# Side-chain substitutions in a nanobody against a DUF7848 protein

The target was a DUF7848 domain-containing protein from Actinomycetes.

Target sequence: MMRAVIGHVPHKITVHPATVTYGAACLGCTWRIKGKRSAEVVHDACVEHGLASRNGHVQFCTRAQGISYVLRQAPGTREWPRPPKIQVPLADSDRDGLGTTFRDPLATDAAVDEPTHEIVVHQQTVMYGADCLSCTWKAEREEAPERVQDACMAHTGRDMHELFRTVTEGLAYVLPKDRDAPKRTPDTQTSRGRRRRGSLRKRA

Starting nanobody, numbered sequentially like the target: QVQLVESGGGLVQAEGSLRLSCLVSGDIFNALYMGWYRQAPGKQREFVARIFVFGSTDYADSVRGRFTISKDNSKKTLYLQMGSLQPEDTAVYYCRLFTFGSYWGQGTQVTVSS

Backbone model:
């Protein structure tokens, strides 16, 4: 959650988590995946595509997008208004056929070998953007998410438009996993290259 | 090897229209984004428009509403539709493709007469 003061009024911006979707496109062919609620599903699909391709299609563009909203604090109060209601696209895991039939057998197969490959996002290529949902305004694409968030809040301060489609896009590639890396556990251990470099949540 | 070949430049009267094309050849189908830049004599190269692989577009303020970027994936071609052209749009226009590397075309001249 990012906050700013615009015209002496506190603002904050947040993404609505139920609206976030993920996708990817192969750089070497027409293969794409989009509209997924899980980044890991997209990442696994990219690895599978790369391993199955004859020409080693291991380079991808990845995307995350969602609906973000800005709240303005009313003058003379410390309370924030309620978040706006946002129409969430239907995401129905029961409609995948599993809720009316037997459970997916692959969900119970814990003996499946660990993946031999992983997708790695090239952080230096990651760009952030936002489109106003009420007009034609767009934030310039930026390497720092805070600049896009500040631009959205400033737009709200000027035009009182509170809803934005926010997007993150970057380049990624599939690599063999490092066999010597520790197994992934709940987030209490360091892992090779897993943390974002130069976390930007607290930039000036 | 990736090659970018621009075409469609030329001389046009003010308020006229022109469509630039950029043919992408080589072993690449997509990029993070593709775009157009321009350089007028004695000036720095400047951003004009770009389109991301998932369809989002950005425009420089000086061309917003007059220019439209698009791409045809089946033809591997990027377009810039330029309308309401003015003498200050006179420049060499360059196609750019940004992926694991940045690739530029040779440029095409656009001249807008008053």
């Amino acid at each position: 959650m990012m906050r700013a003061v615009i015209g002496h009024v506190p603002h904050k911006i947040t993404v609505h988590p139920a609206t976030v979707t993920y996708g990817a496109a192969c750089l070497g062919c027409t293969w794409r995946i989009k509209g997924k609620r899980s980044a890991e599903v997209v990442h696994d699909a990219c690895v599978e595509h790369g391993l199955a391709s004859r020409n080693g299609h291991v380079q991808f563009c990845t995307r995350a997008q969602g609906i973000s909203y800005v709240l303005r604090q009313a003058p003379g109060t410390r309370e924030w208004p309620r978040p706006p209601k946002i129409q969430v696209p239907l995401a129905d895991s029961d409609r995948d056929g599993l809720g009316t039939t037997f459970r997916d057998p692959l969900a119970t197969d814990a003996a499946v070998d660990e993946p031999t490959h992983e997708i790695v996002v090239h952080q230096q290529t990651v760009m952030y953007g936002a489109d106003c949902l009420s007009c034609t305004w767009k934030a310039e694409r930026e390497e720092a998410p805070e600049r896009v968030q500040d631009a959205c809040m400033a737009h709200t301060g000027r035009d009182m438009h509170e809803l934005f489609r926010t997007v993150t896009e970057g380049l990624a590639y599939v690599l063999p996993k490092d066999r010597d890396a520790p197994k992934r556990t709940p987030d209490t251990q360091t892992s090779r290259g897993r943390r974002r470099r130069g976390s930007l949540r607290k930039r000036a | 090897q990736v090659q970018l070949v621009e075409s469609g430049g030329g001389l046009v009267q003010a308020e006229g229209s022109l469509r630039l094309s950029c043919l992408v050849s080589g072993d690449i189908f997509n990029a993070l984004y593709m775009g157009w830049y321009r350089q007028a004599p004695g000036k720095q190269r400047e951003f004009v428009a770009r389109i991301f692989v998932f369809g989002s577009t950005d425009y420089a303020d000086s061309v917003r509403g007059r220019f439209t970027i698009s791409k045809d994936n089946s033809k591997k071609t990027l377009y810039l539709q330029m309308g309401s052209l003015q003498p200050e749009d006179t420049a060499v226009y360059y196609c750019r493709l940004f992926t694991f590397g940045s690739y530029w075309g040779q440029g095409t001249q656009v001249t807008v007469s008053s």

All structures and binding effects described here are computed predictions and may be mistaken.

## L32R

The first candidate, L32R in the binder's CDR1, ranked lower than the starting design. Leucine had packed against target Cys61, Glu169, Gly170 and Leu171. Arginine kept only Leu171 of these, reaching instead to Met127 and Thr125 and hydrogen-bonding to the Thr125 backbone. That bond probably did not repay the cost of placing a charge among largely nonpolar neighbours.

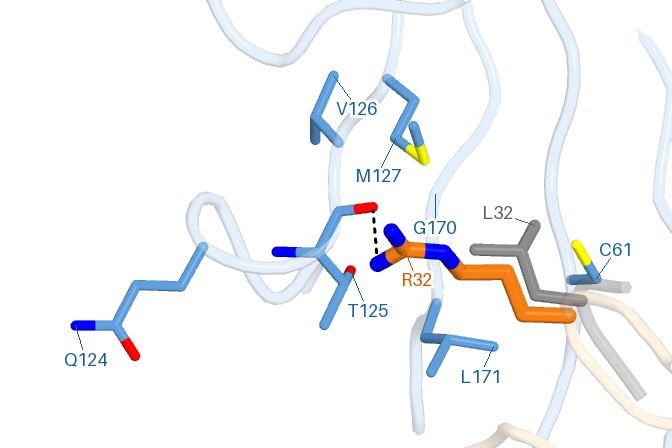
L32R near target Cys61, Thr125, Met127 and Leu171, with the old side chain gray, the new one orange and target residues blue. The close-ups each come from a single predicted structure, whose polar contacts are dashed; the text follows the consensus of the predictions, so the two can differ.

## L32M and Y33F

With L32M and Y33F, predicted binding was stronger, and this candidate became the running best. Binder Met32 kept all of leucine's partners and added target Met127. Its neighbour Phe33 also settled against Met127, which tyrosine had only grazed. Fuller hydrophobic cover of that methionine is a plausible explanation, though neither substitution was tested alone.

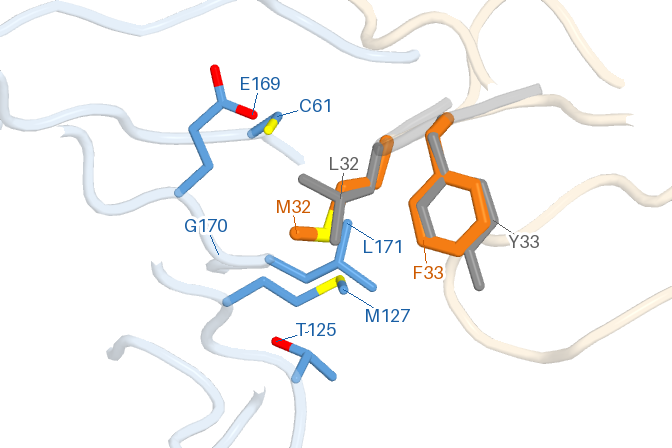
L32M and Y33F with target Cys61, Met127, Glu169 and Leu171.

## F29I and M32A

The CDR1 pair F29I and M32A ranked far lower than the running best, and no reliable complex emerged. Binder Phe29 had rested on target Gly28, Cys29 and Thr30, while Met32 had spanned the patch around Met127 and Leu171. Alanine is probably too short to fill that space, but this candidate could not separate the two effects.

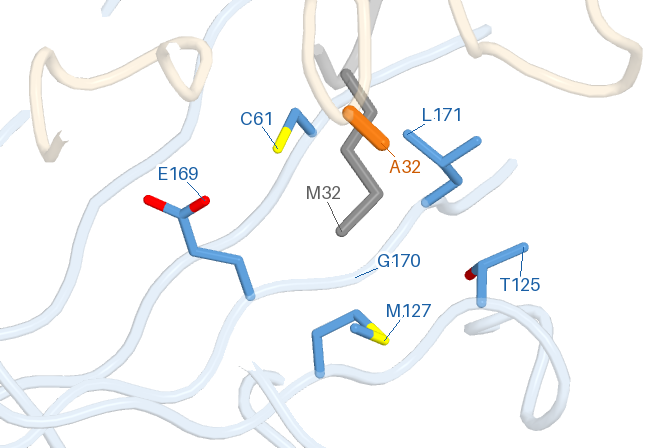
M32A with target Cys61, Thr125, Met127 and Leu171.

## N30K, D58Y and F100Y

Together, N30K, D58Y and F100Y were expected to hurt binding. In CDR1, Lys30 preserved asparagine's contacts with target Cys26, Leu27 and Cys29. In CDR2, Tyr58 packed against target Lys138 and Arg141, but replaced aspartate's salt bridge to Arg141 with a hydrogen bond. In CDR3, Tyr100 gained a bond to the target's Ala172 backbone and lost Leu27. Binder Val53 and Ser56 also lost hydrogen bonds, so the cost may have been spread widely.

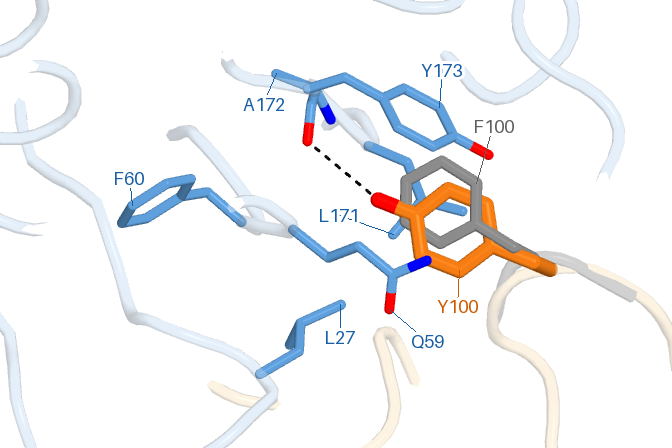
F100Y with target Leu27, Gln59, Leu171, Ala172 and Tyr173.

## M32D and T57Y

Predicted binding was much weaker with M32D and T57Y, and the binder could not be placed with confidence. Aspartate would bring a negative charge to methionine's site beside target Glu169, suggesting repulsion as well as lost packing. Binder Thr57 in CDR2 had bonded to target Lys138 through its backbone, which a bulky tyrosine might have displaced.

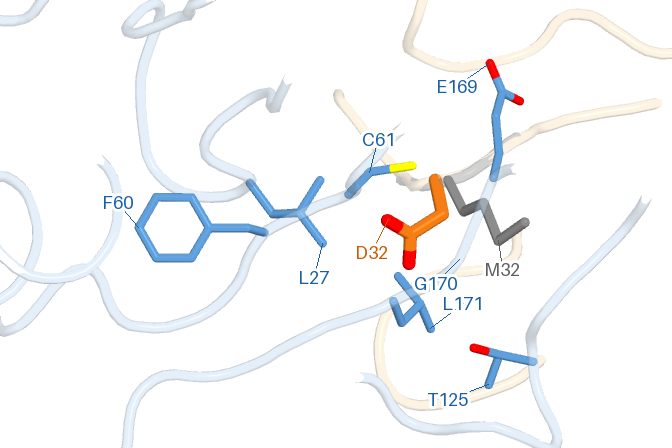
M32D, laid onto the earlier design's pose, with target Cys61, Glu169 and Leu171.

## F33Y and F100L

The candidate carrying F33Y and F100L ranked lower. Restoring the binder's Tyr33 loosened the contact with target Met127. Phe100 had covered target Leu27, Gln59, Leu171, Ala172 and Tyr173, whereas leucine reached only Gln59. Both substitutions gave up packing, and the broad surface under position 100 seemed to suit a flat ring.

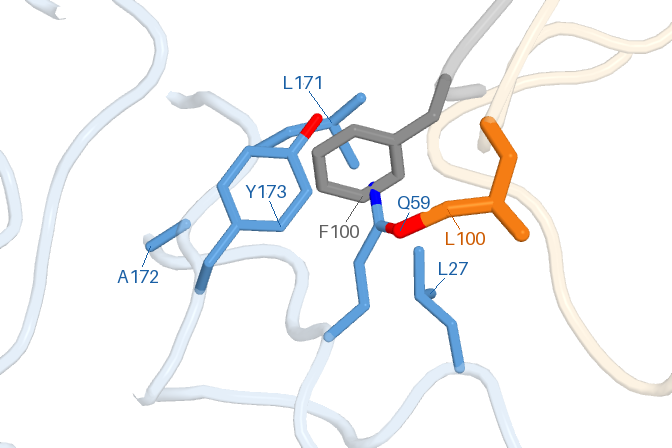
F100L with target Leu27, Gln59, Leu171 and Tyr173.

## F29I, D58E and F98K

Combining F29I, D58E and F98K was expected to help, and this candidate became the running best. Binder Ile29 gave up target Thr30 but kept Gly28 and Cys29 and made a backbone hydrogen bond with Leu27, against which binder Ile28 now packed. Glu58 traded the salt bridge with target Arg141 for a bond to its backbone, despite approaching the like-charged Glu140. In CDR3, Lys98 made no lasting contact where phenylalanine had touched target Thr125.

These mixed changes did not clearly explain the gain. Isoleucine was evidently tolerated at 29, however, which made M32A the likelier culprit in their earlier pairing.

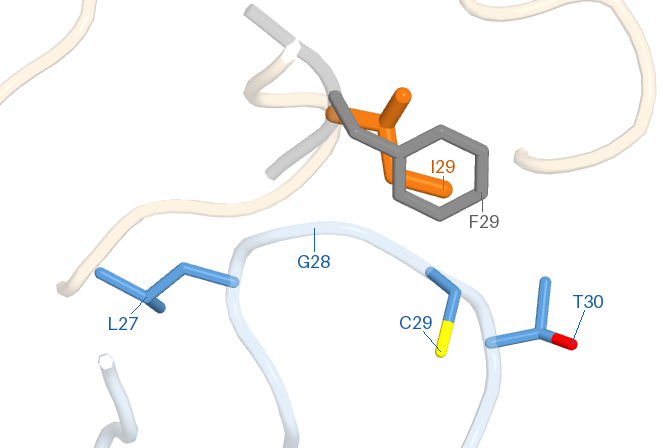
F29I with target Leu27, Gly28, Cys29 and Thr30.

## I28F, N30L and E58N

With I28F, N30L and E58N, the design ranked far lower. Binder Phe28 packed against target Leu27 as isoleucine had. Leu30 kept its backbone pairing with Leu27 but, lacking a polar group, lost the hydrogen bonds to the target's Cys26 and Cys29 backbone. The shorter Asn58 scarcely reached target Glu140 and Arg141. Losing polar anchors in two loops probably explained the drop.

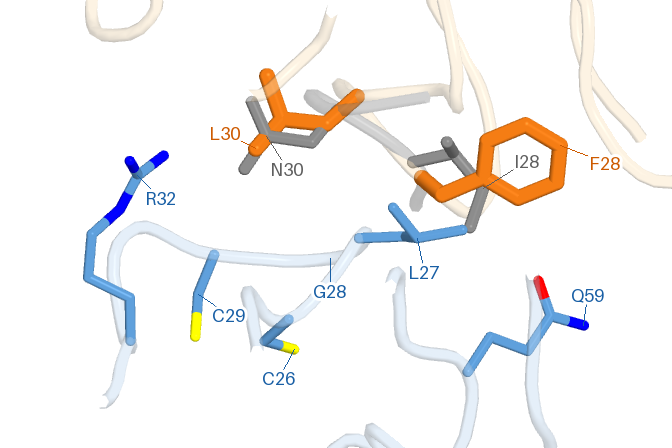
N30L and I28F with target Cys26, Leu27, Gly28 and Cys29.

## M32Y

M32Y alone made predicted binding much weaker and left no trustworthy binding geometry. In the running best, binder Met32 lay against target Thr125, Met127, Gly170 and Leu171. A rigid ring tipped with a hydroxyl presumably could not adapt to this site as a flexible chain did.

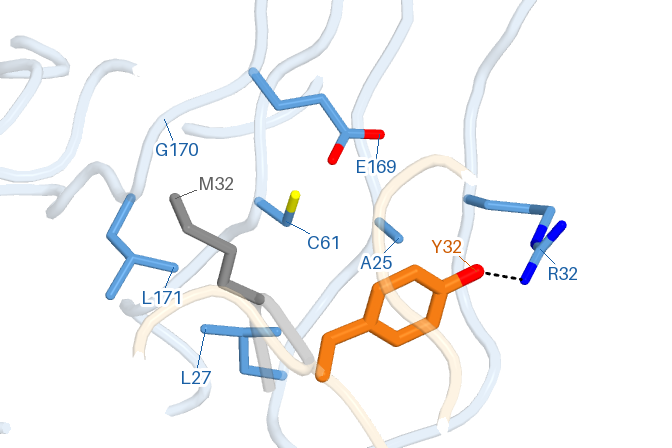
M32Y with target Cys61, Glu169, Gly170 and Leu171.

## I29V, F54Y and F100Y

The conservative set I29V, F54Y and F100Y ranked lower. Binder Val29 reproduced isoleucine's contacts. In CDR2, Tyr54 gained a hydrogen bond to the target's Ala24 backbone but lost packing against Ala25, Cys61 and Glu169. Tyr100 kept target His122 and Tyr173 while losing Gln59, Leu171 and Ala172. The added hydroxyls may have shifted both rings off their surfaces.

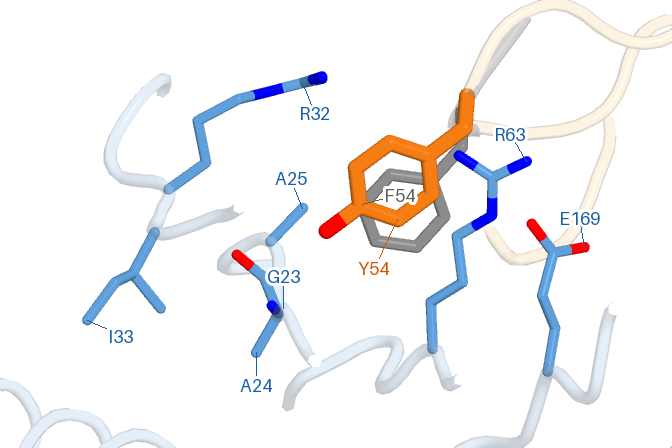
F54Y with target Ala24, Ala25, Arg63 and Glu169.

## M32F

M32F was expected to hurt binding. Binder Phe32 retained all of methionine's partners and added target Cys61 and Glu169, so the contacts did not explain the result. The penalty was smaller than with tyrosine, suggesting that the hydroxyl had accounted for part of that larger loss.

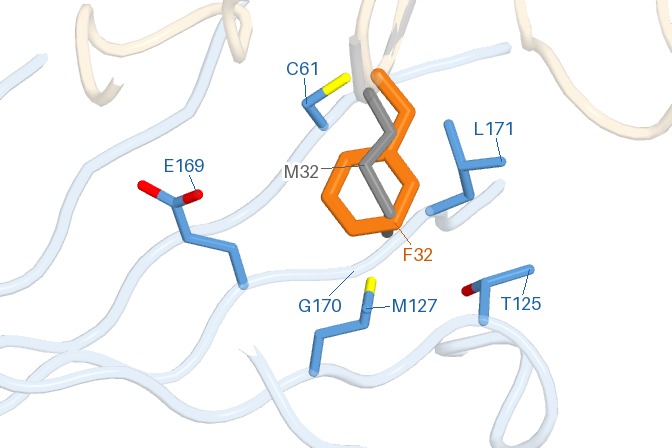
M32F with target Cys61, Thr125, Met127, Glu169 and Leu171.

## N30A, M32Y and R50G

Predicted binding was far weaker with N30A, M32Y and R50G, and no dependable complex formed. Alanine removed the binder's Asn30 amide, which had bonded to the target backbone, while glycine replaced a CDR2 arginine that only brushed target Met127 and Arg141. M32Y had caused a large drop by itself, so little could be learned about its companions.

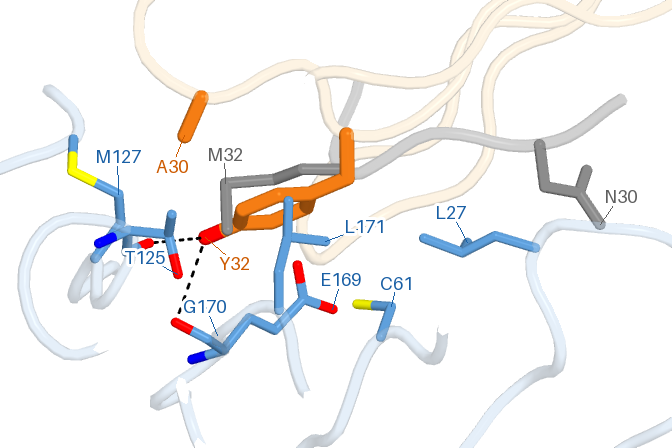
M32Y and N30A with target Leu27, Cys61, Met127 and Leu171.

## V53Q, F54E and E58S

The CDR2 substitutions V53Q, F54E and E58S ranked far lower, leaving the binder's position uncertain. Binder Val53 and Phe54 had both packed against target Cys61, with the ring also covering Ala24, Ala25, Arg63 and Glu169. Polar replacements probably undid that packing, and Glu54 may have repelled target Glu169. Serine at 58 was likely too short to reach target Arg141.

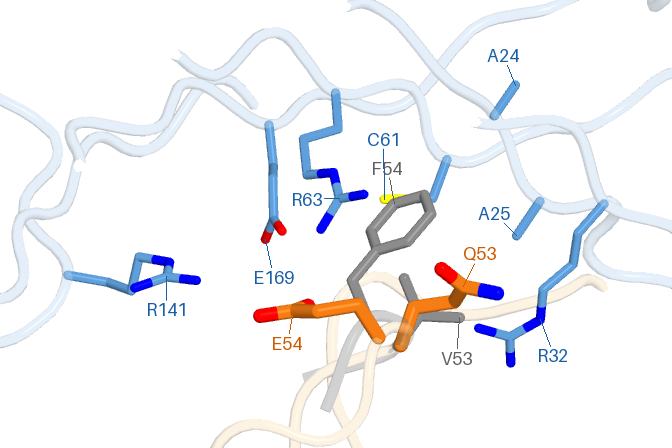
F54E and V53Q, laid onto the earlier design's pose, with target Ala24, Cys61, Arg63 and Glu169.

## I29L

I29L left predicted binding about the same, and the running best kept isoleucine. Binder Leu29 preserved the backbone bond with target Leu27 and the packing against Cys29, exchanging Gly28 for Thr30. This loop contact appeared to accept either shape.

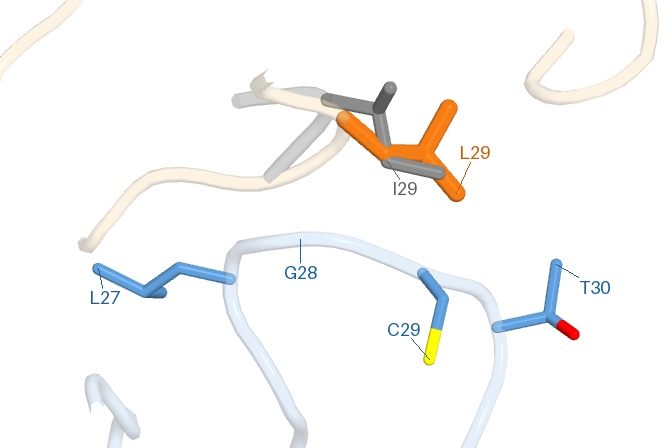
I29L with target Leu27, Gly28, Cys29 and Thr30.

## A31G

A31G, in the binder's CDR1, ranked higher and became the running best. Both alanine and glycine made only glancing contact with target Leu27, so direct interactions did not explain the gain. Glycine's greater backbone freedom may have let the loop settle more comfortably.

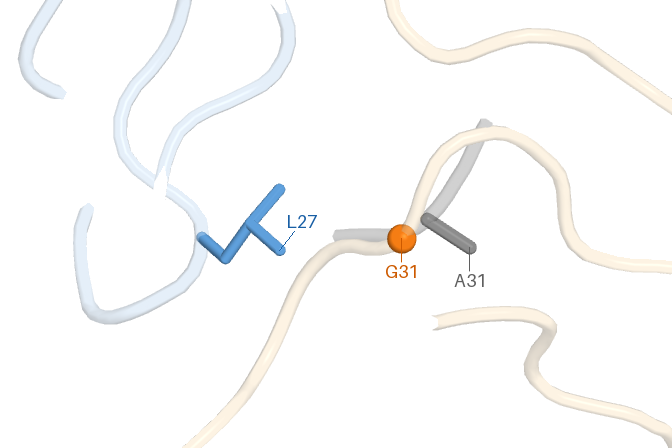
A31G beside target Leu27.

## The resulting design and the target's preferences

The best design overall carried F29I, A31G, L32M, Y33F, D58E and F98K. It ranked far higher than the start, with a confidently predicted interface.

Final sequence: QVQLVESGGGLVQAEGSLRLSCLVSGDIINGMFMGWYRQAPGKQREFVARIFVFGSTEYADSVRGRFTISKDNSKKTLYLQMGSLQPEDTAVYYCRLKTFGSYWGQGTQVTVSS

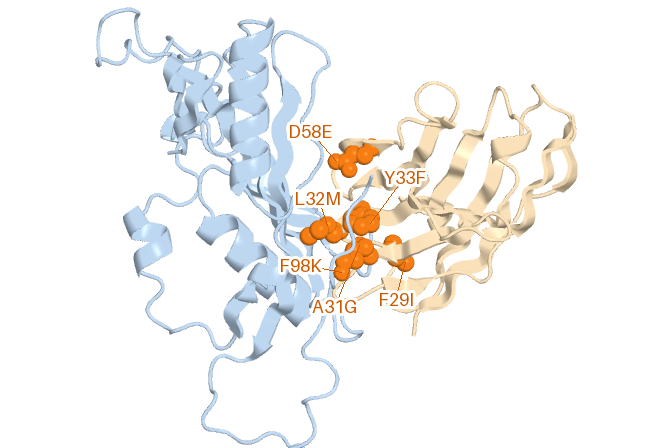
The whole final complex, with the target pale blue, the binder pale orange and side chains that differ from the start as orange spheres.

The predictions favored a flexible, nonpolar side chain at binder position 32, with methionine lying against target Thr125, Met127, Glu169 and Leu171. Arginine, phenylalanine and especially tyrosine each ranked lower there, as did combinations containing alanine or aspartate.

Elsewhere in CDR1, they favored backbone pairing of binder positions 29 and 30 with target Leu27, using isoleucine or leucine at 29, asparagine at 30 and glycine at 31. Asn30's bonds to target Cys26 and Cys29 were absent from the final model, so they may not be essential.

In CDR2, the favored arrangement placed Phe52 against target Met127 and Arg141, Val53 and Phe54 around Cys61, and Glu58 at Arg141. In CDR3, Phe100 met target His122 and Tyr173. The predictions argued for avoiding polar replacements at 53 and 54, short neutral residues at 58, and tyrosine or leucine at 100, although that evidence came entirely from combined substitutions.